# Reviewing a minibinder against a Zooshikella Dabb family protein

The target is a Dabb family protein from Zooshikella, and the sequence used may be one domain of it.

Target sequence: MVCHIVLLKCKSAITKQETLQLESALVSLEGKIPGLRQVIFNKNISPEGKQQGFTHGFYMMFENLAARDVYLTHPEHQQVKPFIRQVLADEPEAILVIDL

The binder is a minibinder of 93 residues.

Starting design: NFIEKYLEIKEELKKFVKENKELFEELKNIEDEEELVEKLEEIIESFDFKNLRKLFKKMTKSEYFKGYFSFETYAAYILRLVFEEDGNGKFFY

In silico complex, binder last:
């Protein structure tokens, strides 16, 4: 199993509609990407004060590294990226990716 | 299966990059994803990948392949992944 974790610094003006559109686009990938088992998107709800500006995140569980690679190059993944760009803050390093 | 076909295409494209490094040298400085993909597509169009195109056609029959990418576009994204495995993955997430 490979956990693909993406943390986002989202713009302060992000709306509920933009959040729902992004979540829907990400969750819709379940069943479309071979070896993709789970998609979760949420606000960063940590109480510890160590968010470092990362306001939102998602993770995906893949069966293996090849499944993760298929996702990265999949046409359906490419159609999700505009929704991410729409909500990102105009900051350097607004995206942090961790694969475990 | 679909993943096995993907891996076969990726390995052949990795070999292609190693054998033709000069074609890709200037592409590493492209900041715009769309521009990079277009340049990679042009490279792919210039070569005969008959066996890979045949594999791709089989992949497009899979329930997992809902997109409308051409072989050139799909191969371009795989090539971008191959490049960026060296730590320059500014377009993946």
């Amino acid at each position: 199993m490979v956990c693909h974790i993406v943390l986002l610094k989202c713009k302060s003006a992000i709306t509920k509609q933009e959040t729902l559109q992004l979540e829907s686009a990400l969750v819709s990938l379940e069943g479309k990407i071979p070896g993709l088992r789970q998609v979760i998107f949420n606000k960063n709800i940590s109480p510890e004060g160590k968010q470092q500006g990362f306001t939102h995140g998602f993770y995906m569980m893949f069966e293996n590294l090849a499944a993760r690679d298929v996702y990265l190059t999949h046409p359906e993944h490419q159609q999700v990226k505009p929704f991410i760009r729409q909500v990102l803050a105009d900051e350097p390093e607004a995206i942090l990716v961790i694969d475990l | 299966n679909f993943i096995e076909k993907y891996l076969e295409i990726k390995e052949e494209l990795k070999k292609f990059v190693k054998e033709n490094k000069e074609l890709f040298e200037e592409l590493k400085n492209i900041e715009d994803e769309e521009e990079l993909v277009e340049k990679l597509e042009e490279i792919i169009e210039s070569f005969d990948f008959k066996n890979l195109r045949k594999l791709f056609k089989k992949m497009t029959k899979s329930e997992y392949f809902k997109g409308y990418f051409s072989f050139e576009t799909y191969a371009a994204y795989i090539l971008r992944l191959v490049f960026e495995e060296d730590g320059n993955g500014k377009f993946f997430y």

The site is a mostly helical surface running from target A66 to I84, flanked by a loop around P34 and by strand residues such as V6 and I95. It mixes small nonpolar side chains with polar and charged ones. The starting design meets it with helix 1, helix 5, the loop around binder Y64 and its C-terminal tail, while helix 3 adds a salt bridge.

Every structure and binding effect described here comes from computation, not measurement. Each step makes one or more substitutions in the incumbent, the best design up to that point, and is compared with it.

## 1. Y6E/G67E/F69L

With Y6E/G67E/F69L the design ranks lower, and the model cannot place it reliably on the target. In the incumbent, binder Y6 rests against target D69 and V70, binder F69 lies on target P75 and Q78, and binder G67 has no lasting contact. A glutamate at position 6 would bring negative charge toward target D69, which may be unfavorable, but the three substitutions cannot be judged separately.

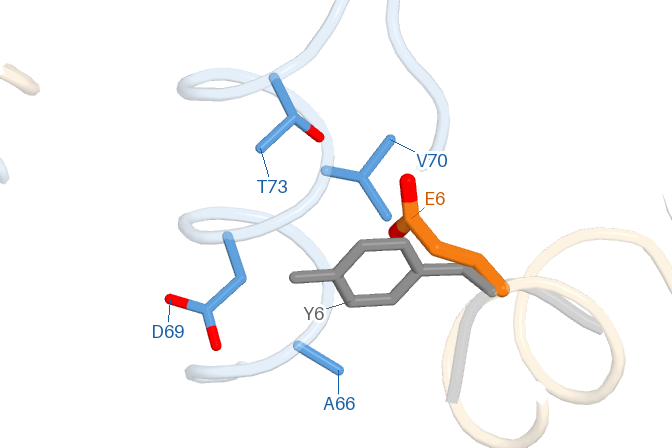
Y6E is laid onto the earlier design's pose near target A66, D69, V70 and T73, with the old side chain gray, the new one orange and target residues blue. These views use one predicted model apiece and draw its polar contacts as dashes; the discussion ignores those that don't recur across predictions.

## 2. L81P/F91Q

Computed binding goes down with L81P/F91Q, and no dependable pose emerges. Binder L81 in helix 5 had packed against target D69 and T73, while binder F91 in the tail made a backbone hydrogen bond with target K81. Proline lacks the amide hydrogen a helix needs, so distortion of helix 5 is plausible, though losing the aromatic ring at 91 could also contribute.

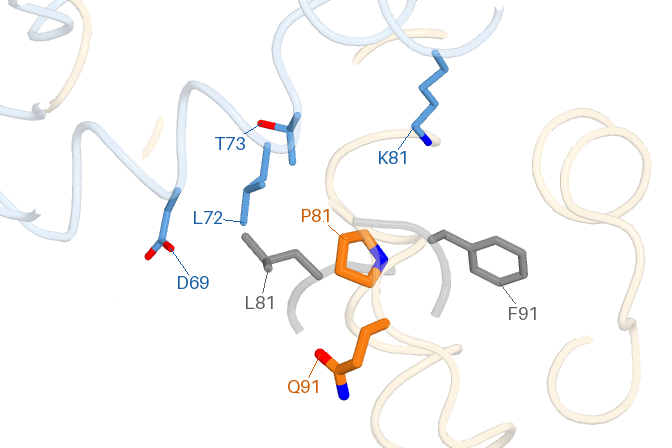
L81P/F91Q is shown with target D69, L72, T73 and K81.

## 3. E33D

E33D leaves the ranking essentially unchanged. Binder E33 in helix 3 forms a salt bridge with target K81, which aspartate, one carbon shorter, does not maintain. Elsewhere, binder Y77 gains a hydrogen bond to target Q78. Either the bridge contributes little or the new bond offsets its loss. The incumbent keeps E33.

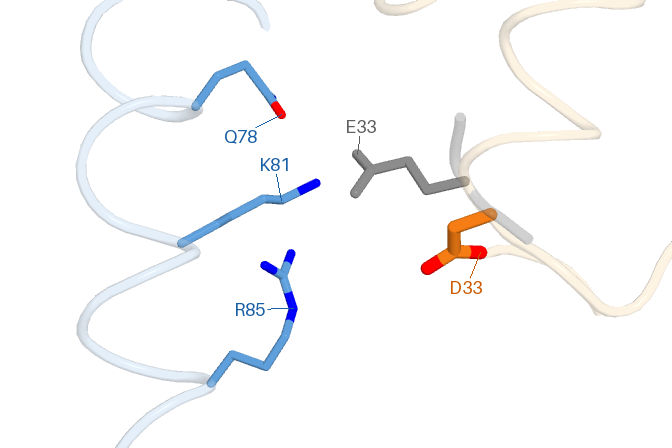
E33D is shown with target Q78, K81 and R85.

## 4. K10L

The K10L variant is less likely to bind, by the model, and its placement becomes uncertain. Binder K10 in helix 1 had formed a salt bridge with target D69. Leucine offers that carboxylate neither a charge nor a hydrogen bond, which suggests that a purely nonpolar side chain is a poor neighbor for it.

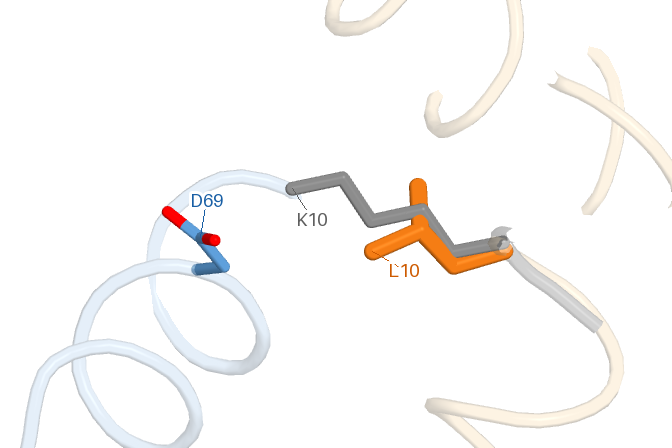
K10L is shown beside target D69.

## 5. Y64E/I78L

Y64E/I78L ranks worse and yields no trustworthy complex. Binder Y64 had spread across target K32, I33 and P34 and made a backbone hydrogen bond with target H74, while binder I78 touched target T73. Replacing a broad ring with a flexible acid is the more drastic change and the likelier cause, but leucine's different branching at 78 cannot be excluded.

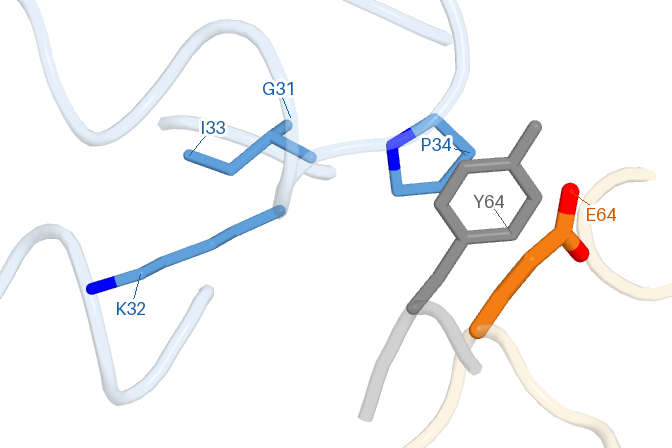
Y64E is shown with target G31, K32, I33 and P34.

## 6. F69M

F69M ranks about level with the incumbent and is not retained. Methionine in this binder loop preserves the packing on target P75 but gives up the phenylalanine's contact with target Q78. A flexible nonpolar chain apparently serves about as well as a ring here.

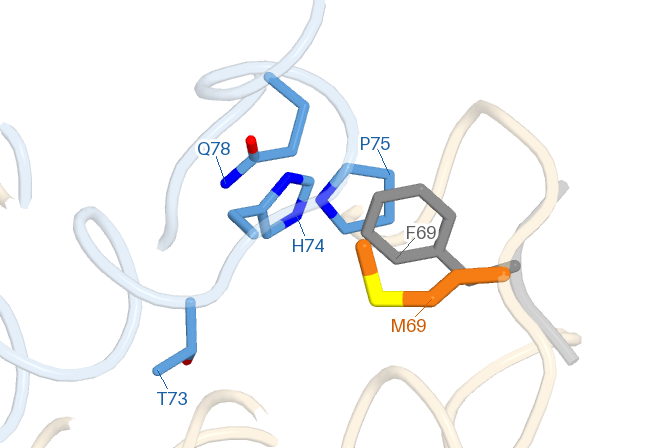
F69M is shown with target T73, H74, P75 and Q78.

## 7. K66S

Computed binding goes up with K66S, which becomes the incumbent. Binder K66 had no stable partner on the target, whereas serine hydrogen bonds to target E76. A short hydroxyl side chain may suit this loop because it can meet the carboxylate with little loss of freedom. Binder Y77 also gains a hydrogen bond to target Q78, and binder E85 no longer sits near the like charge of target D69, so the benefit may be partly indirect.

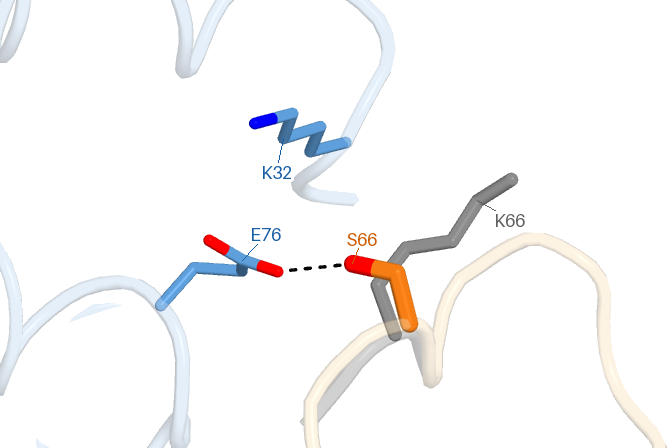
K66S is shown with target K32 and E76.

## 8. K10F/Y64F/Y77F

K10F/Y64F/Y77F is inferior by the score, with no reliable pose to inspect. The substitutions remove the charge that paired binder K10 with target D69, along with the hydroxyls of binder Y64, which lay on target I33 and P34, and binder Y77, which hydrogen bonded to target Q78. The result echoes step 4, where position 10 also became nonpolar, but it does not isolate that change.

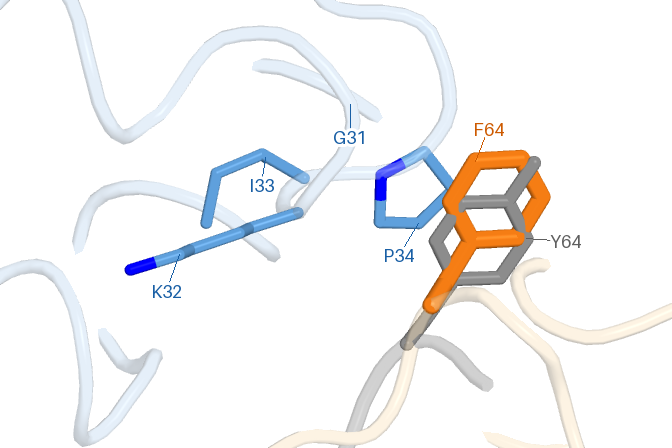
Y64F is shown with target G31, K32, I33 and P34.

## 9. Y6Q

Y6Q ranks far higher and is carried forward. The tyrosine in helix 1 had packed on target D69 and V70. Glutamine keeps the V70 contact and adds hydrogen bonds to the backbone of target D69 and to target T73, as its neutral amide is well equipped to do.

Neighboring contacts shift too. Binder I3 replaces L7 against target A66, binder Y68 replaces F65 against target P75, and binder Y64 reaches target K32. The hydrogen bond from binder S66 to target E76 is lost. The gain could therefore reflect the new bonds, a better overall seating, or both.

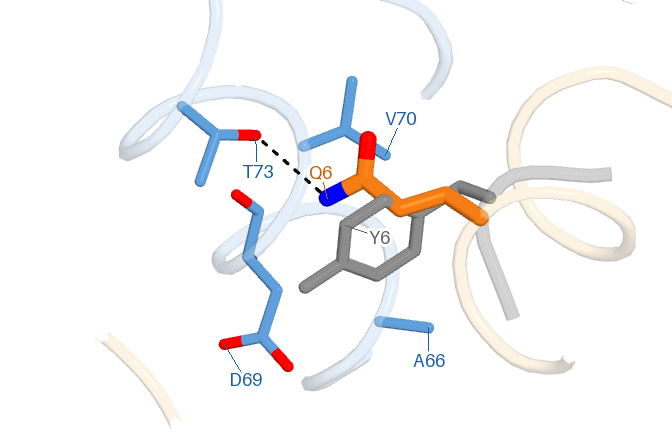
Y6Q is shown with target A66, D69, V70 and T73.

## 10. F2Y/E45K/Y68W

Computed binding falls sharply with F2Y/E45K/Y68W. Binder Y2 keeps the phenylalanine's contacts with target P34 and V70 and adds target H74, while binder position 45 has no steady contact before or after. The visible loss is at binder 68, where tyrosine lay on target P75 and tryptophan only grazes target Q79. The larger ring may fit poorly, although it is not tested alone.

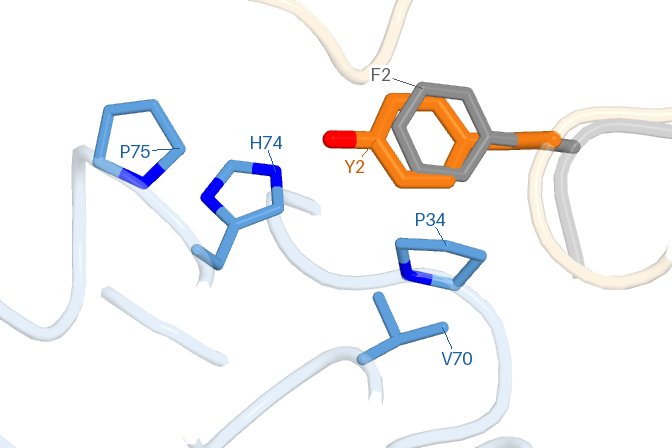
F2Y is shown with target P34, V70, H74 and P75.

## 11. F69L

F69L on its own makes no appreciable difference to the ranking, so F69 stays. Leucine only brushes target P75, where the binder's phenylalanine had packed. Together with step 6, this suggests some tolerance at position 69, and it points toward the glutamates as the trouble in step 1, although the background has since changed.

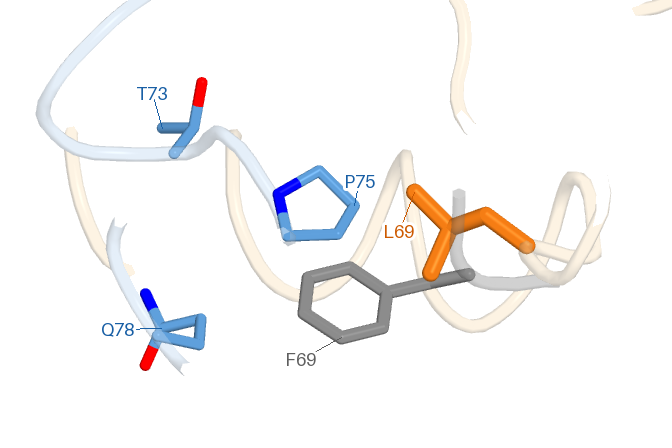
F69L is shown with target T73, P75 and Q78.

## 12. Q6F

Q6F ranks about the same as the incumbent, which keeps Q6. Phenylalanine trades the glutamine's hydrogen bonds for packing on target D69, V70 and T73. Several earlier contacts return, including binder S66 with target E76, while binder I3 leaves target A66 and binder Y68 leaves target P75.

The hydrogen bonds of step 9 are thus not essential. Since both glutamine and phenylalanine fare well, tyrosine's hydroxyl may have been awkward here, though the contacts do not show why.

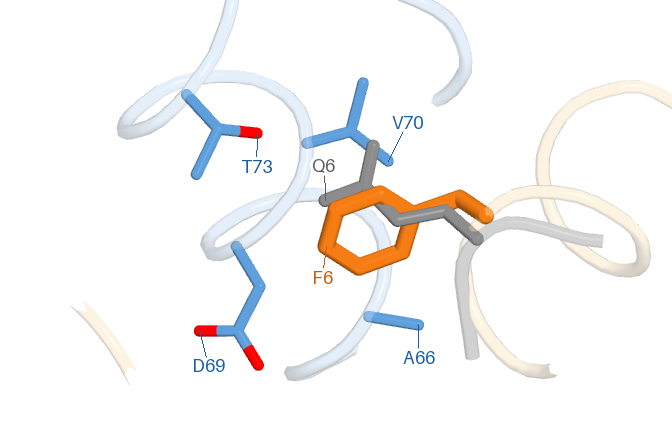
Q6F is shown with target A66, D69, V70 and T73.

## 13. E45K/R80M

E45K/R80M is more likely to bind, by the model, and takes over as the incumbent. Neither binder position holds a steady target contact before or after, so direct contacts do not explain the gain. R80 lay near target K81 in the starting design, and removing its charge might ease a residual repulsion, but that is conjecture.

Elsewhere, binder L7 regains target A66, S66 regains its bond to target E76, and F92 reaches target T73. Binder F69, Y77 and Y93 lose packing on target P75, Q78 and V6, respectively.

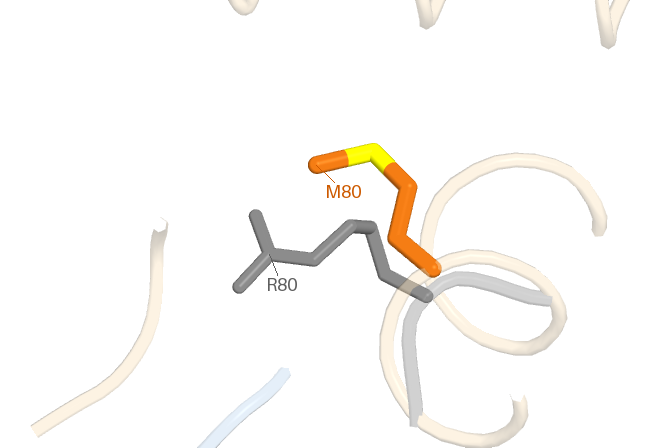
R80M is shown with no target residue close enough to be drawn.

## 14. K10L

In this background K10L ranks far lower, and the pose is again unresolved. As in step 4, leucine removes the binder's salt bridge to target D69 and offers nothing polar in return. The gains accumulated elsewhere do not protect against this substitution.

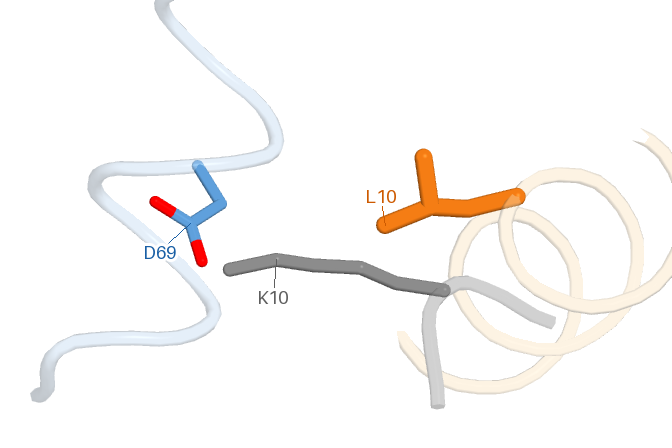
K10L is shown next to target D69.

## 15. F2Y/K10H/A75I

F2Y/K10H/A75I is superior by the score, and all three substitutions are kept. Binder Y2 again adds target H74 to its packing on P34 and V70. Binder H10 makes only marginal contact with target D69, and binder position 75 in helix 5 has no steady contact as alanine or isoleucine. Binder I3, S66 and Y68 gain packing on target V70, P75 and E76, respectively, while L7 leaves target A66 and Y68 leaves target H74.

No single substitution can take the credit, but the salt bridge at position 10 proves dispensable in this combination. Histidine may be tolerated where leucine is not because it remains polar. With F2Y and E45K both now in the incumbent, Y68W also becomes the main suspect for step 10.

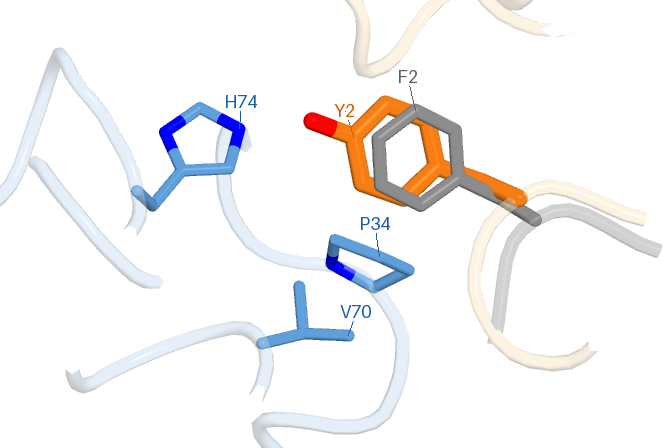
F2Y is shown with target P34, V70 and H74.

## 16. Y64E/F69Y/L81F

The design ranks much worse with Y64E/F69Y/L81F. Binder E64 retains only target P34, losing K32, I33 and the backbone hydrogen bond with H74. Binder Y69 keeps the packing on target P75 and Q78, and binder F81 stays on target T73 while exchanging D69 for L72. Binder S66 also loses its hold on target P75 and E76. As in step 5, removing the ring at 64 is a plausible cause, perhaps by loosening the whole loop, but it is not isolated.

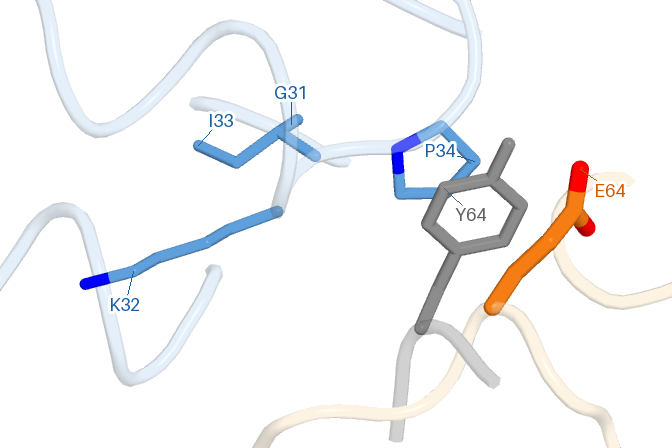
Y64E is shown against target G31, K32, I33 and P34.

## 17. H10E/Y68H/Y77L

H10E/Y68H/Y77L lowers computed binding. Binder E10 presses against target D69, bringing like charges together. Binder H68 keeps target P75 and hydrogen bonds to Q79 but loses the tyrosine's packing on E76, while binder L77 preserves the contacts with target T73 and Q78. Repulsion at position 10 and thinner coverage of E76, which binder S66 also stops packing against, are both reasonable explanations.

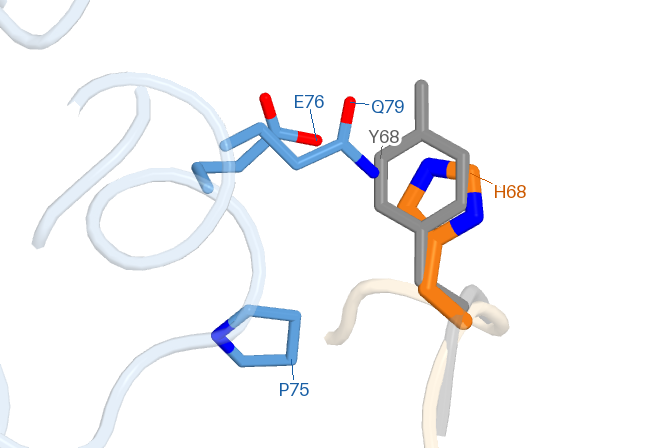
Y68H is shown with target P75, E76 and Q79.

## 18. Y68T/F69V

Y68T/F69V is far less likely to bind, by the model. Binder Y68 had covered target P75, E76 and Q79, and threonine holds none of them. Binder V69 keeps target P75 but loses Q78, and binder S66 no longer packs on target E76. These short, branched side chains probably cannot span the surface the rings covered. Earlier tolerance at 69 points toward position 68, though valine was never tried alone.

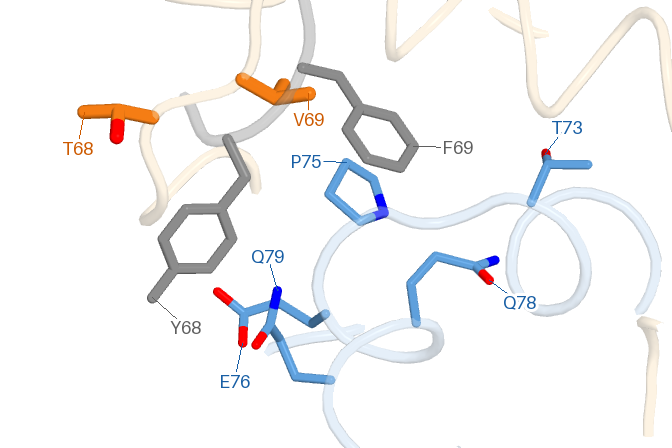
F69V and Y68T are shown with target T73, P75, E76, Q78 and Q79.

## The final design

The best design overall is the incumbent from step 15, carrying F2Y/Y6Q/K10H/E45K/K66S/A75I/R80M. It ranks far higher than the starting design, and its interface is predicted with confidence.

Final sequence: NYIEKQLEIHEELKKFVKENKELFEELKNIEDEEELVEKLEEIIKSFDFKNLRKLFKKMTKSEYFSGYFSFETYIAYILMLVFEEDGNGKFFY

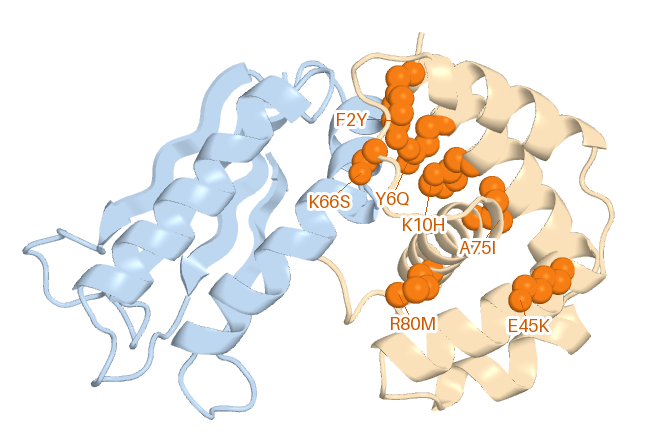
The whole final complex is shown with the target pale blue, the binder pale orange and the side chains that differ from the start as orange spheres.

## What the predictions favor

On helix 1, the predictions favor an aromatic residue at binder 2 and a nonpolar one at 3, covering target P34 and V70. Position 6, facing target V70 and T73, does best with glutamine or phenylalanine. Position 10 appears to need a polar, nonacidic side chain near target D69, such as lysine or, in the combination tested, histidine.

In the binder loop, they favor Y64 across target K32 to P34, a small hydrogen-bonding residue at 66 near target E76, and Y68 over target P75, E76 and Q79. Position 69 accepts phenylalanine, methionine or leucine. Binder Y77, I78 and L81 pack around target T73, while tail residues F91 to Y93 supply backbone hydrogen bonds and packing around target L72, K81, I84 and I95. These helix 5 and tail contacts persist, but none is tested by a single substitution.

The clearest things to avoid are leucine at binder 10 and the starting tyrosine at 6. On weaker evidence from combined substitutions, the predictions also disfavor acids at 6, 10 or 64, proline in helix 5, and replacing Y68 with a larger or smaller side chain.